# Side-chain replacements in a minibinder against shikimate kinase

The target is shikimate kinase from the Bacteroidota/Chlorobiota group.

Target sequence: MYHQRIYLTGFMGTGKTTLGRVVANCLGWEFFDIDKEIEKDQGCTVAAIVLEKGEAEFRRLEVLKLMELSARDGAVISLGGGSLIDGANLRLCKETGLLVYLKADLNTIYHRVKKKTTRPLFRSENDSEMTEQEAMAKLKTLFEIRKPGYESADITVETEADNFGKSIDRIINRIRSRKPERKRKN

Starting binder sequence: NEEEIEEIEKEIESNKEFIRALLPFLKKFIKKLARLIEEAEENKDDEEAVEKIRRSIRALLVIIIIILIMIIEALEEIEELEEEIEELEEEEDQ

Modelled complex:
């Protein structure tokens, strides 16, 4: 195996946790969700960390946790949605493992996220529920900000077009045969 | 200005804490790098072993450089914040 780490990126609602746990199981590796690891260390949610200590402090905790996880052998690491905006995080992932982007249509993401949460993710300033049109516009804005990191990935999984087993096979085959292969020269 | 200075001092301490958190990683990785360089020399006749070691050295160098850049940026932020405090203290004296 050429790489000892796989990093999963993409919006929530794209199946990062499900895919990541199955890939980790197939390889005999551990699965980590970076946000949950930070929350465990801090004793509170990411939302509470950002509210209490600010986004800059959260980003410092994030890079420190990513460094810790990137030093482990045999890890599948699910990144936060905004983790790759930071160039240090992106470069660390690209240099220490295989970066996988889980892609889905934004409309699909909206409906999956709306279905899974009792709290509106896309709340207006007046605490009223956003219209679908407003939520889609916000989602598109977030995507454009995050796009350079997502599109830097080594593998893009089209979660709607690819079946689950096929996606897993692509990732595992890539981790086992990623160029340059370990070879004897001379 | 006293409230502003206290907030700036909190930011300075946050930067110092970040640097302190980075130093153990830096030390660990520099020590590992030094060991890998020695190991490559010890195994220089085994091409497969040397190639594996060289890949590990390259990954460690990238990580070390990232840490050093983050430390430098935190130190620069501290310097800017300290200048901000000095400016606020001069305004208070007027």
């Amino acid at each position: 195996m050429y790489h000892q780490r796989i990093y999963l990126t993409g919006f929530m609602g794209t199946g990062k946790t499900t895919l990541g746990r199955v890939v980790a199981n197939c390889l005999g590796w551990e699965f980590f969700d970076i946000d949950k690891e930070i929350e465990k260390d801090q004793g509170c949610t990411v939302a509470a960390i950002v509210l209490e200590k600010g986004e800059a402090e959260f980003r410092r905790l994030e890079v420190l946790k990513l460094m810790e996880l990137s030093a482990r052998d045999g890890a599948v690491i699910s990144l936060g949605g905004g983790s790759l905006i930071d160039g240090a995080n992106l470069r660390l992932c690209k240099e220490t493992g295989l970066l996988v982007y889980l892609k889905a249509d934004l409309n699909t993401i909206y409906h999956r996220v709306k279905k899974k949460t009792t709290r509106p993710l896309f709340r207006s300033e007046n605490d009223s529920e956003m219209t679908e049109q407003e939520a889609m516009a916000k989602l598109k804005t977030l995507f454009e900000i995050r796009k350079p990191g997502y599109e830097s990935a080594d593998i893009t999984v089209e979660t709607e077009a690819d079946n689950f087993g096929k996606s897993i096979d692509r990732i595992i085959n890539r981790i086992r045969s990623r160029k340059p292969e370990r070879k004897r020269k001379n | 200005n006293e409230e502003e200075i206290e907030e700036i001092e909190k930011e300075i301490e946050s930067n110092k804490e970040f640097i302190r958190a980075l130093l153990p990683f830096l030390k660990k990785f520099i020590k590992k790098l030094a060991r890998l360089i020695e190991e490559a020399e010890e195994n220089k006749d085994d091409e497969e072993a040397v190639e594996k070691i060289r890949r590990s050295i390259r990954a460690l160098l990238v990580i070390i450089i990232i840490i050093l850049i983050m430390i430098i940026e935190a130190l620069e932020e501290i310097e800017e914040l300290e200048e901000e405090i000095e400016e606020l203290e001069e305004e208070e004296d007027q």

Nothing here has been measured: every structure and every effect on binding is a model's prediction.

## Design 1: N15->I/L22->W

N15->I/L22->W is predicted to weaken binding greatly. In the first helix of the parent, here the starting binder, N15 hydrogen-bonds to target R60 and L22 rests against target L64 and M67. The variant cannot be placed reliably on the target. Isoleucine cannot make that bond and tryptophan may be too bulky, so either could be responsible.

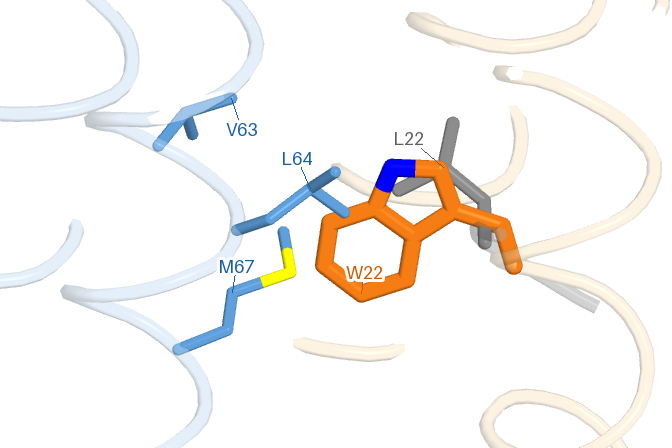
L22->W, overlaid on the parent's pose near target V63, L64 and M67, with the old side chain gray, the new one orange and target residues blue. Throughout, dashed lines are the polar contacts of just the one model drawn; the text goes by what most predictions agree on, which may be fewer bonds.

## Design 2: L22->F/E48->Q

Versus the parent, L22->F/E48->Q is expected to bind much worse. Again no dependable binding arrangement emerges. Binder E48 has no lasting contact with the target, so suspicion falls on position 22, where a rigid ring may fit poorly against target L64 and M67.

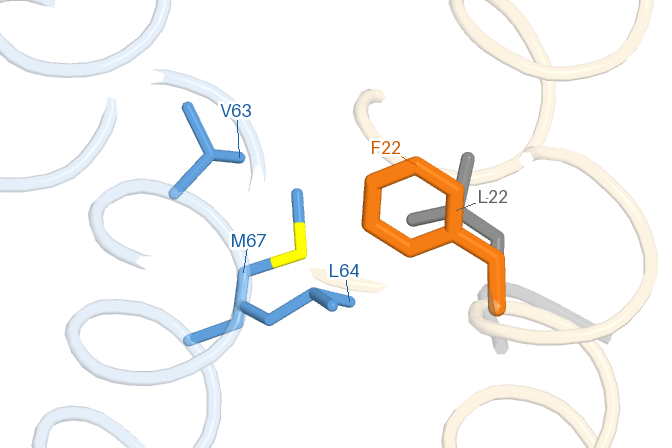
L22->F beside target V63, L64 and M67.

## Design 3: M70->R

In this model, M70->R appears to leave the binder far better at binding the target. Arginine, in the second helix, keeps methionine's contact with target V63 while adding a salt bridge to target D86 and a hydrogen bond to N89. Its hydrocarbon stem and charged tip seem to suit this border between nonpolar and polar surface. Target R60 also trades hydrogen bonds with binder S14 and N15 for a salt bridge with E11. This design becomes the parent.

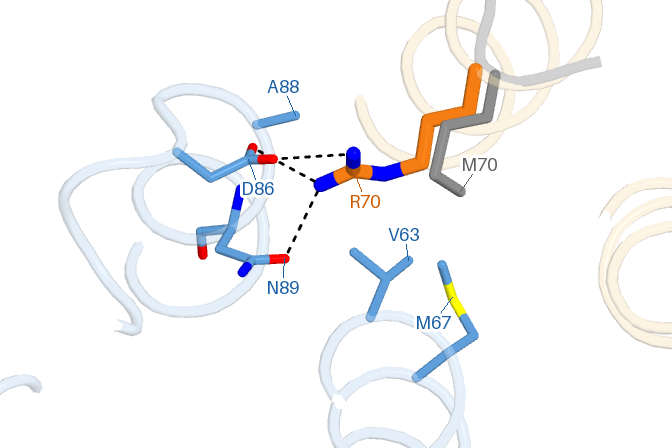
M70->R with target V63, M67, D86, A88 and N89.

## Design 4: I63->V/I66->H

I63->V/I66->H strengthens predicted binding. The binder shifts, taking position 63 from target L92 and T96 to M67, S70 and A71. H66 keeps target L92 and exchanges R91 for M67 and A88. In the first helix, K32 gains a hydrogen bond to the target's A71 backbone. The benefit may come from this reseating as a whole, and both replacements are carried forward.

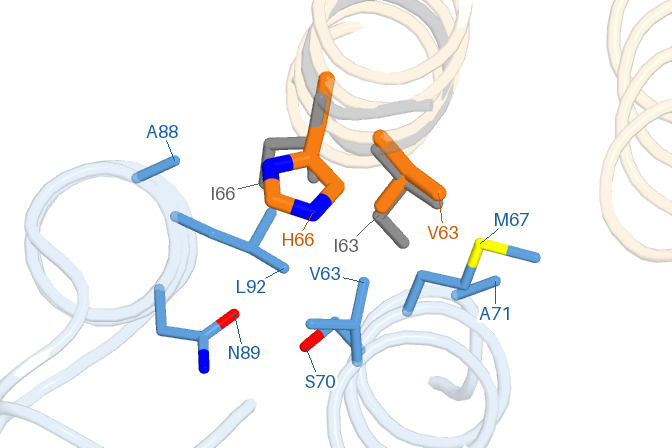
I63->V/I66->H, with the old binder overlaid on the new pose, near target M67, S70, A71, A88 and L92.

## Design 5: R70->K

Compared with the parent, R70->K is predicted to bind much worse. Lysine still lies against target V63 but loses the links to D86 and N89. Positive charge alone seems insufficient: arginine's longer reach and broad guanidinium group probably let it engage both partners.

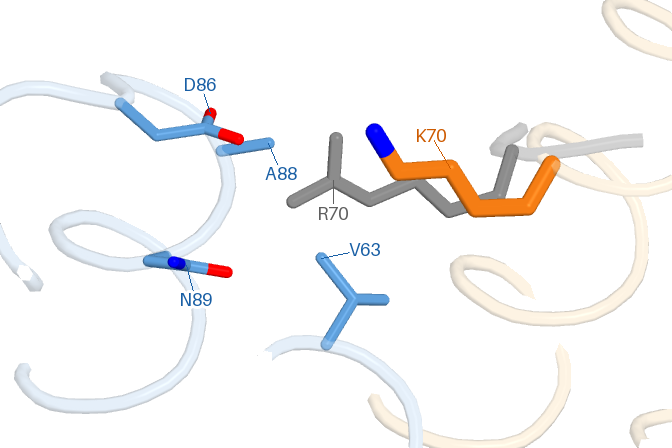
R70->K with target V63, D86, A88 and N89.

## Design 6: K52->S/R70->V

In the model, K52->S/R70->V leaves the binder far worse at binding. Binder position 52 only grazes target Q4 with either residue. V70 touches target M67 but gives up V63, D86 and N89, and binder S56 loses its bond to Q4. Given the lysine result, removing arginine is the likelier cause.

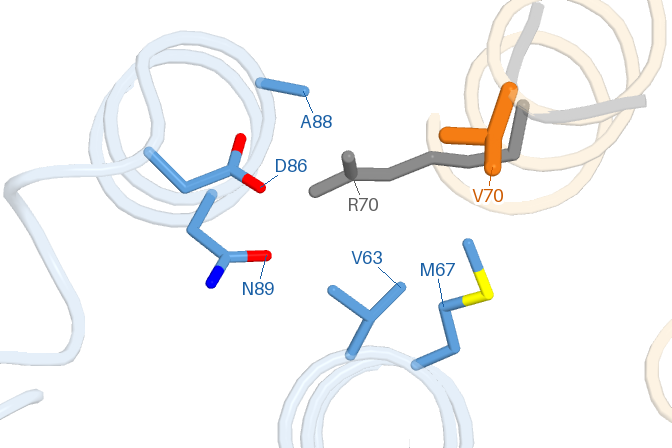
R70->V with target V63, M67, D86 and N89.

## Design 7: S56->G/I67->V

S56->G/I67->V is expected to weaken binding. In the binder's second helix, glycine removes the hydroxyl that bonds to target Q4 and D73, and may also loosen the helix. Binder V67 still meets target M67, as isoleucine does, which points toward the missing serine.

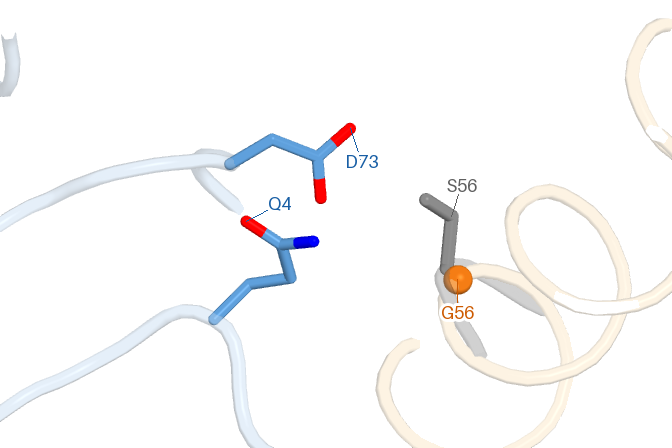
S56->G near target Q4 and D73.

## Design 8: F18->E/R55->F

Against the parent, F18->E/R55->F binds far worse in the prediction. Binder F18 covers target R60, V63 and L64, whereas glutamate finds no stable contact on this largely nonpolar patch. Binder F55 keeps target Y2 and reaches P180 but loses arginine's hydrogen bond to the M1 backbone. The bond from binder S56 to target Q4 also disappears, so several losses may contribute.

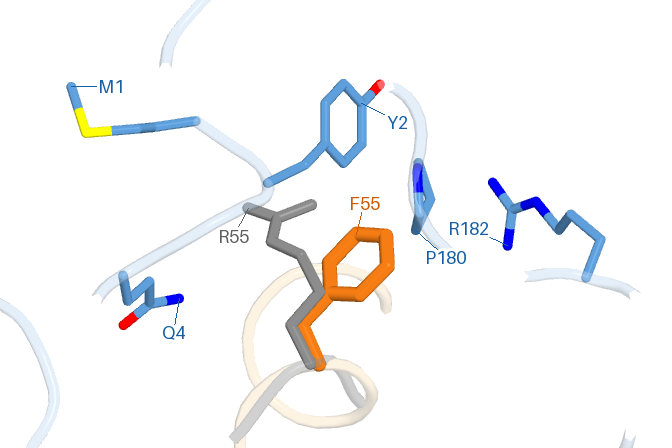
R55->F with target M1, Y2, Q4 and P180.

## Design 9: S56->T/I67->M

As modelled, S56->T/I67->M appears to leave the binder worse at binding. Threonine retains a hydroxyl yet only brushes target D73, without serine's bonds to it and Q4. Its extra methyl group may hinder the required orientation. Binder M67 maintains contact with target M67, while binder F25 slips off target L64.

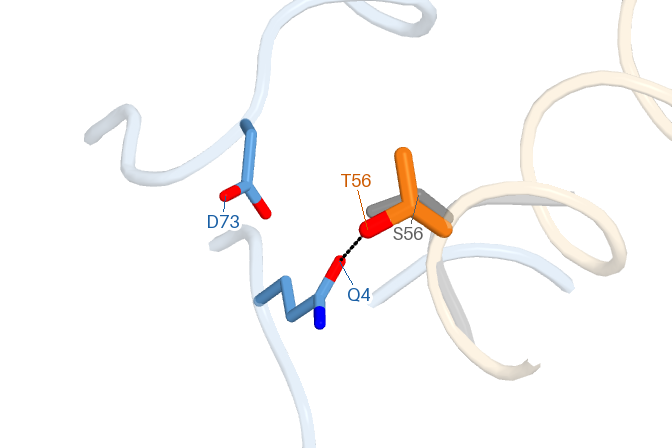
S56->T near target Q4 and D73.

## Design 10: S14->R/L22->M

S14->R/L22->M leaves predicted binding essentially unchanged. Binder R14 merely skims target E57 and R60. Binder M22 keeps target M67 but not L64, which also loses touch with binder F25. Flexible methionine seems to fit where the aromatic rings may not, but the parent is retained.

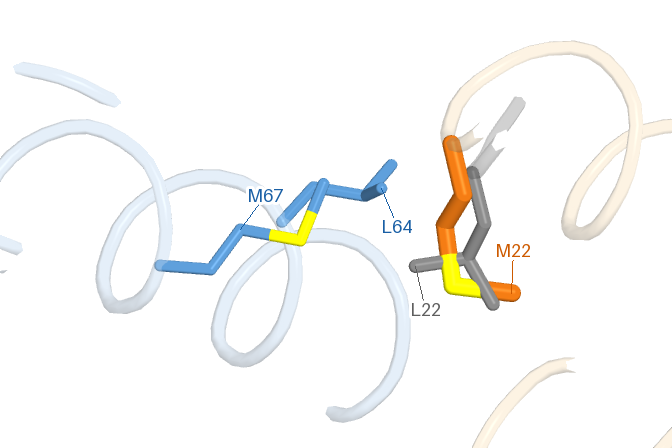
L22->M beside target L64 and M67.

## Design 11: V63->D/I67->M

Relative to the parent, V63->D/I67->M is predicted to bind much worse. The model finds no convincing placement for it. Binder V63 sits against target M67, S70 and A71, where aspartate would probably bury an unpaired charge. I67->M accompanies a milder loss in design 9, making aspartate the main suspect.

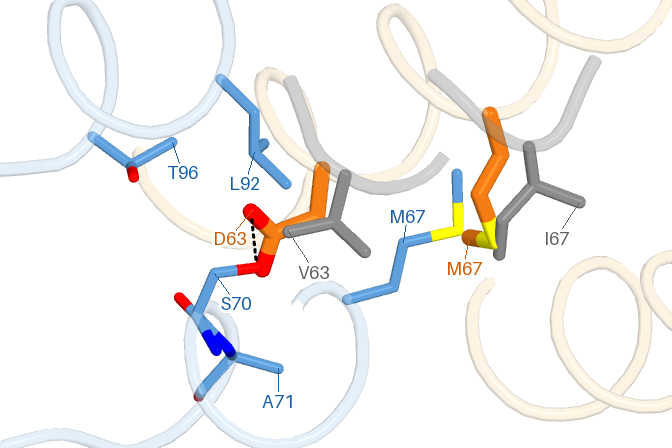
V63->D/I67->M near target M67, S70, A71, L92 and T96.

## Design 12: F25->L/K52->Y

In this model, F25->L/K52->Y appears to make the binder better at binding. Binder Y52 lies against target Q4 and D73, where lysine scarcely reaches Q4. Binder L25 only skirts target L64 and M67, giving up phenylalanine's packing on L64 and E68. Binder F29 replaces L22 against target M67, while R55 gains a bond to target Q4 and H66 a contact with R91. Tyrosine's broad face and repacking around leucine could each help. The pair enters the parent.

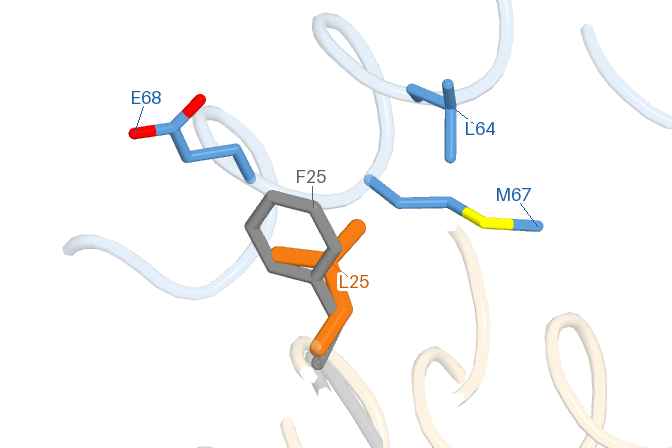
F25->L beside target L64, M67 and E68.

## Design 13: F18->Y/L60->E

F18->Y/L60->E sharply weakens computed binding. Binder Y18 keeps target R60 and L64 but loses V63, perhaps because its hydroxyl suits that patch poorly. Binder E60 loses leucine's marginal contact with target A71. Binder F29 also leaves target M67, and Y52 leaves Q4 and D73, suggesting a wider disturbance that either replacement could cause.

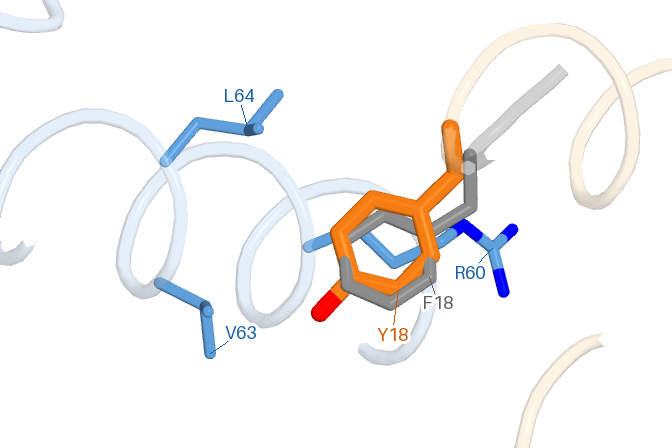
F18->Y against target R60, V63 and L64.

## Design 14: R55->M

Versus the parent, R55->M is expected to bind about equally well. Methionine gives up hydrogen bonds to target M1 and Q4 but lies along Y2, H3 and Q4. The binder backbone at Y52 and S56 now bonds to Q4, plausibly compensating. Charge seems dispensable here, though the parent keeps R55.

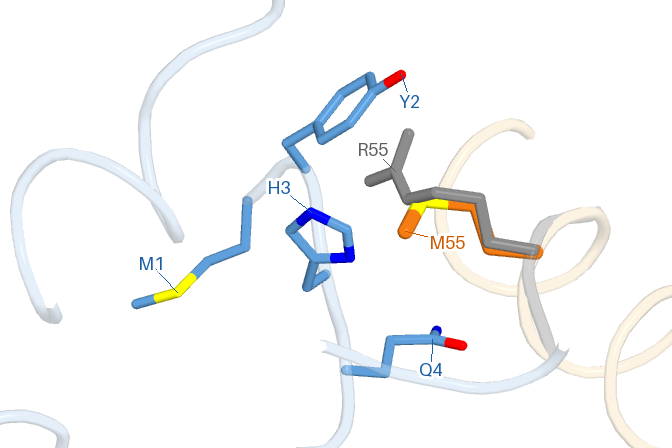
R55->M with target M1, Y2, H3 and Q4.

## Design 15: K28->E/V62->I

In the model, K28->E/V62->I leaves the binder no better or worse at binding. Binder K28 hardly reaches target E68, so reversing its charge probably forfeits little. Binder I62 meets target E95 and T96 just as valine does. The parent stands.

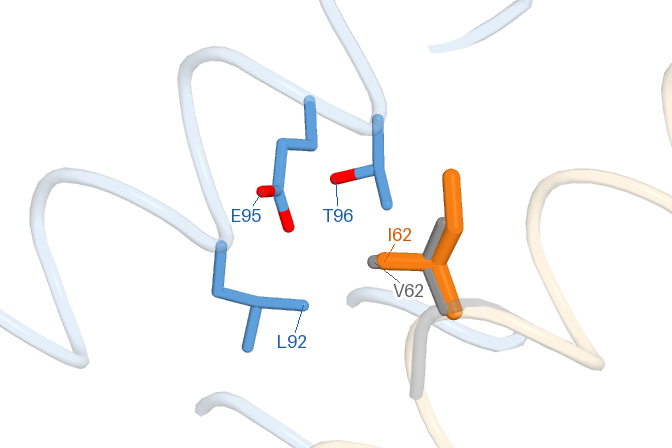
V62->I near target L92, E95 and T96.

## Design 16: V63->T/I67->A

V63->T/I67->A is predicted to leave binding about the same. Threonine, shaped like valine, keeps target M67 and hydrogen-bonds to target S70. Binder A67 largely withdraws from target M67, which binder L22 and H66 now contact. Binder Y52 loses target D73, H66 loses R91 and E95, and binder E17 approaches the like-charged target E57. Gains and losses may cancel, and neither replacement is kept.

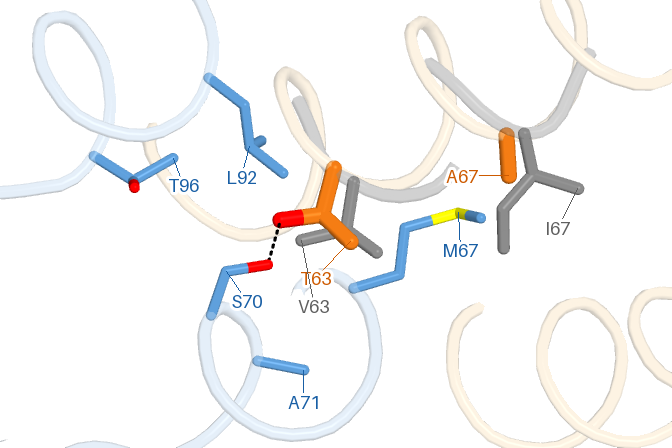
V63->T/I67->A near target M67, S70, A71, L92 and T96.

## What the target wants from a binder

The best overall is design 12, carrying F25->L/K52->Y/I63->V/I66->H/M70->R. It has a confidently modelled interface and is predicted to bind far better than the starting binder.

Final binder sequence: NEEEIEEIEKEIESNKEFIRALLPLLKKFIKKLARLIEEAEENKDDEEAVEYIRRSIRALLVVIIHILIRIIEALEEIEELEEEIEELEEEEDQ

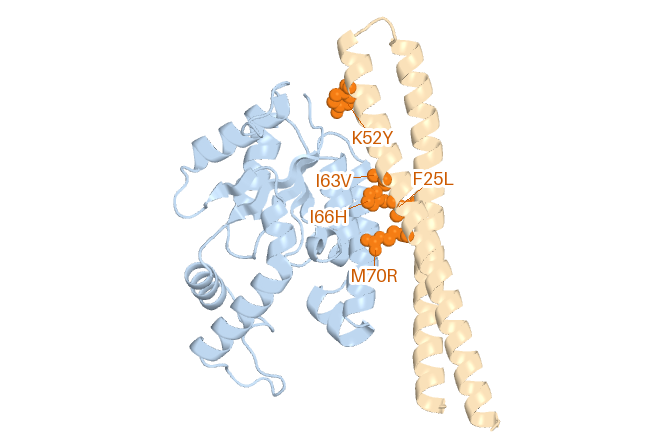
The final complex, with the target pale blue, the binder pale orange and side chains that differ from the start as orange spheres.

The predictions favor nonpolar cover for the target helix bearing V63, L64 and M67. The binder supplies it with F18, A21, a leucine or methionine at 22, F29, and a compact, uncharged valine or threonine at 63.

Around that core they favor precisely placed polar groups. The clearest is binder R70, bridging target D86 and N89. Binder S56 bonds to target Q4 and D73 with Y52 alongside, and binder H66 meets target R91, L92 and E95. There is more latitude at binder positions 14, 28, 55, 62 and 67.

The predictions argue against replacing binder R70, even with lysine. On the evidence of paired replacements only, they also discourage aromatic rings at 22, aspartate at 63, glutamate or tyrosine at 18, and glycine or threonine at 56.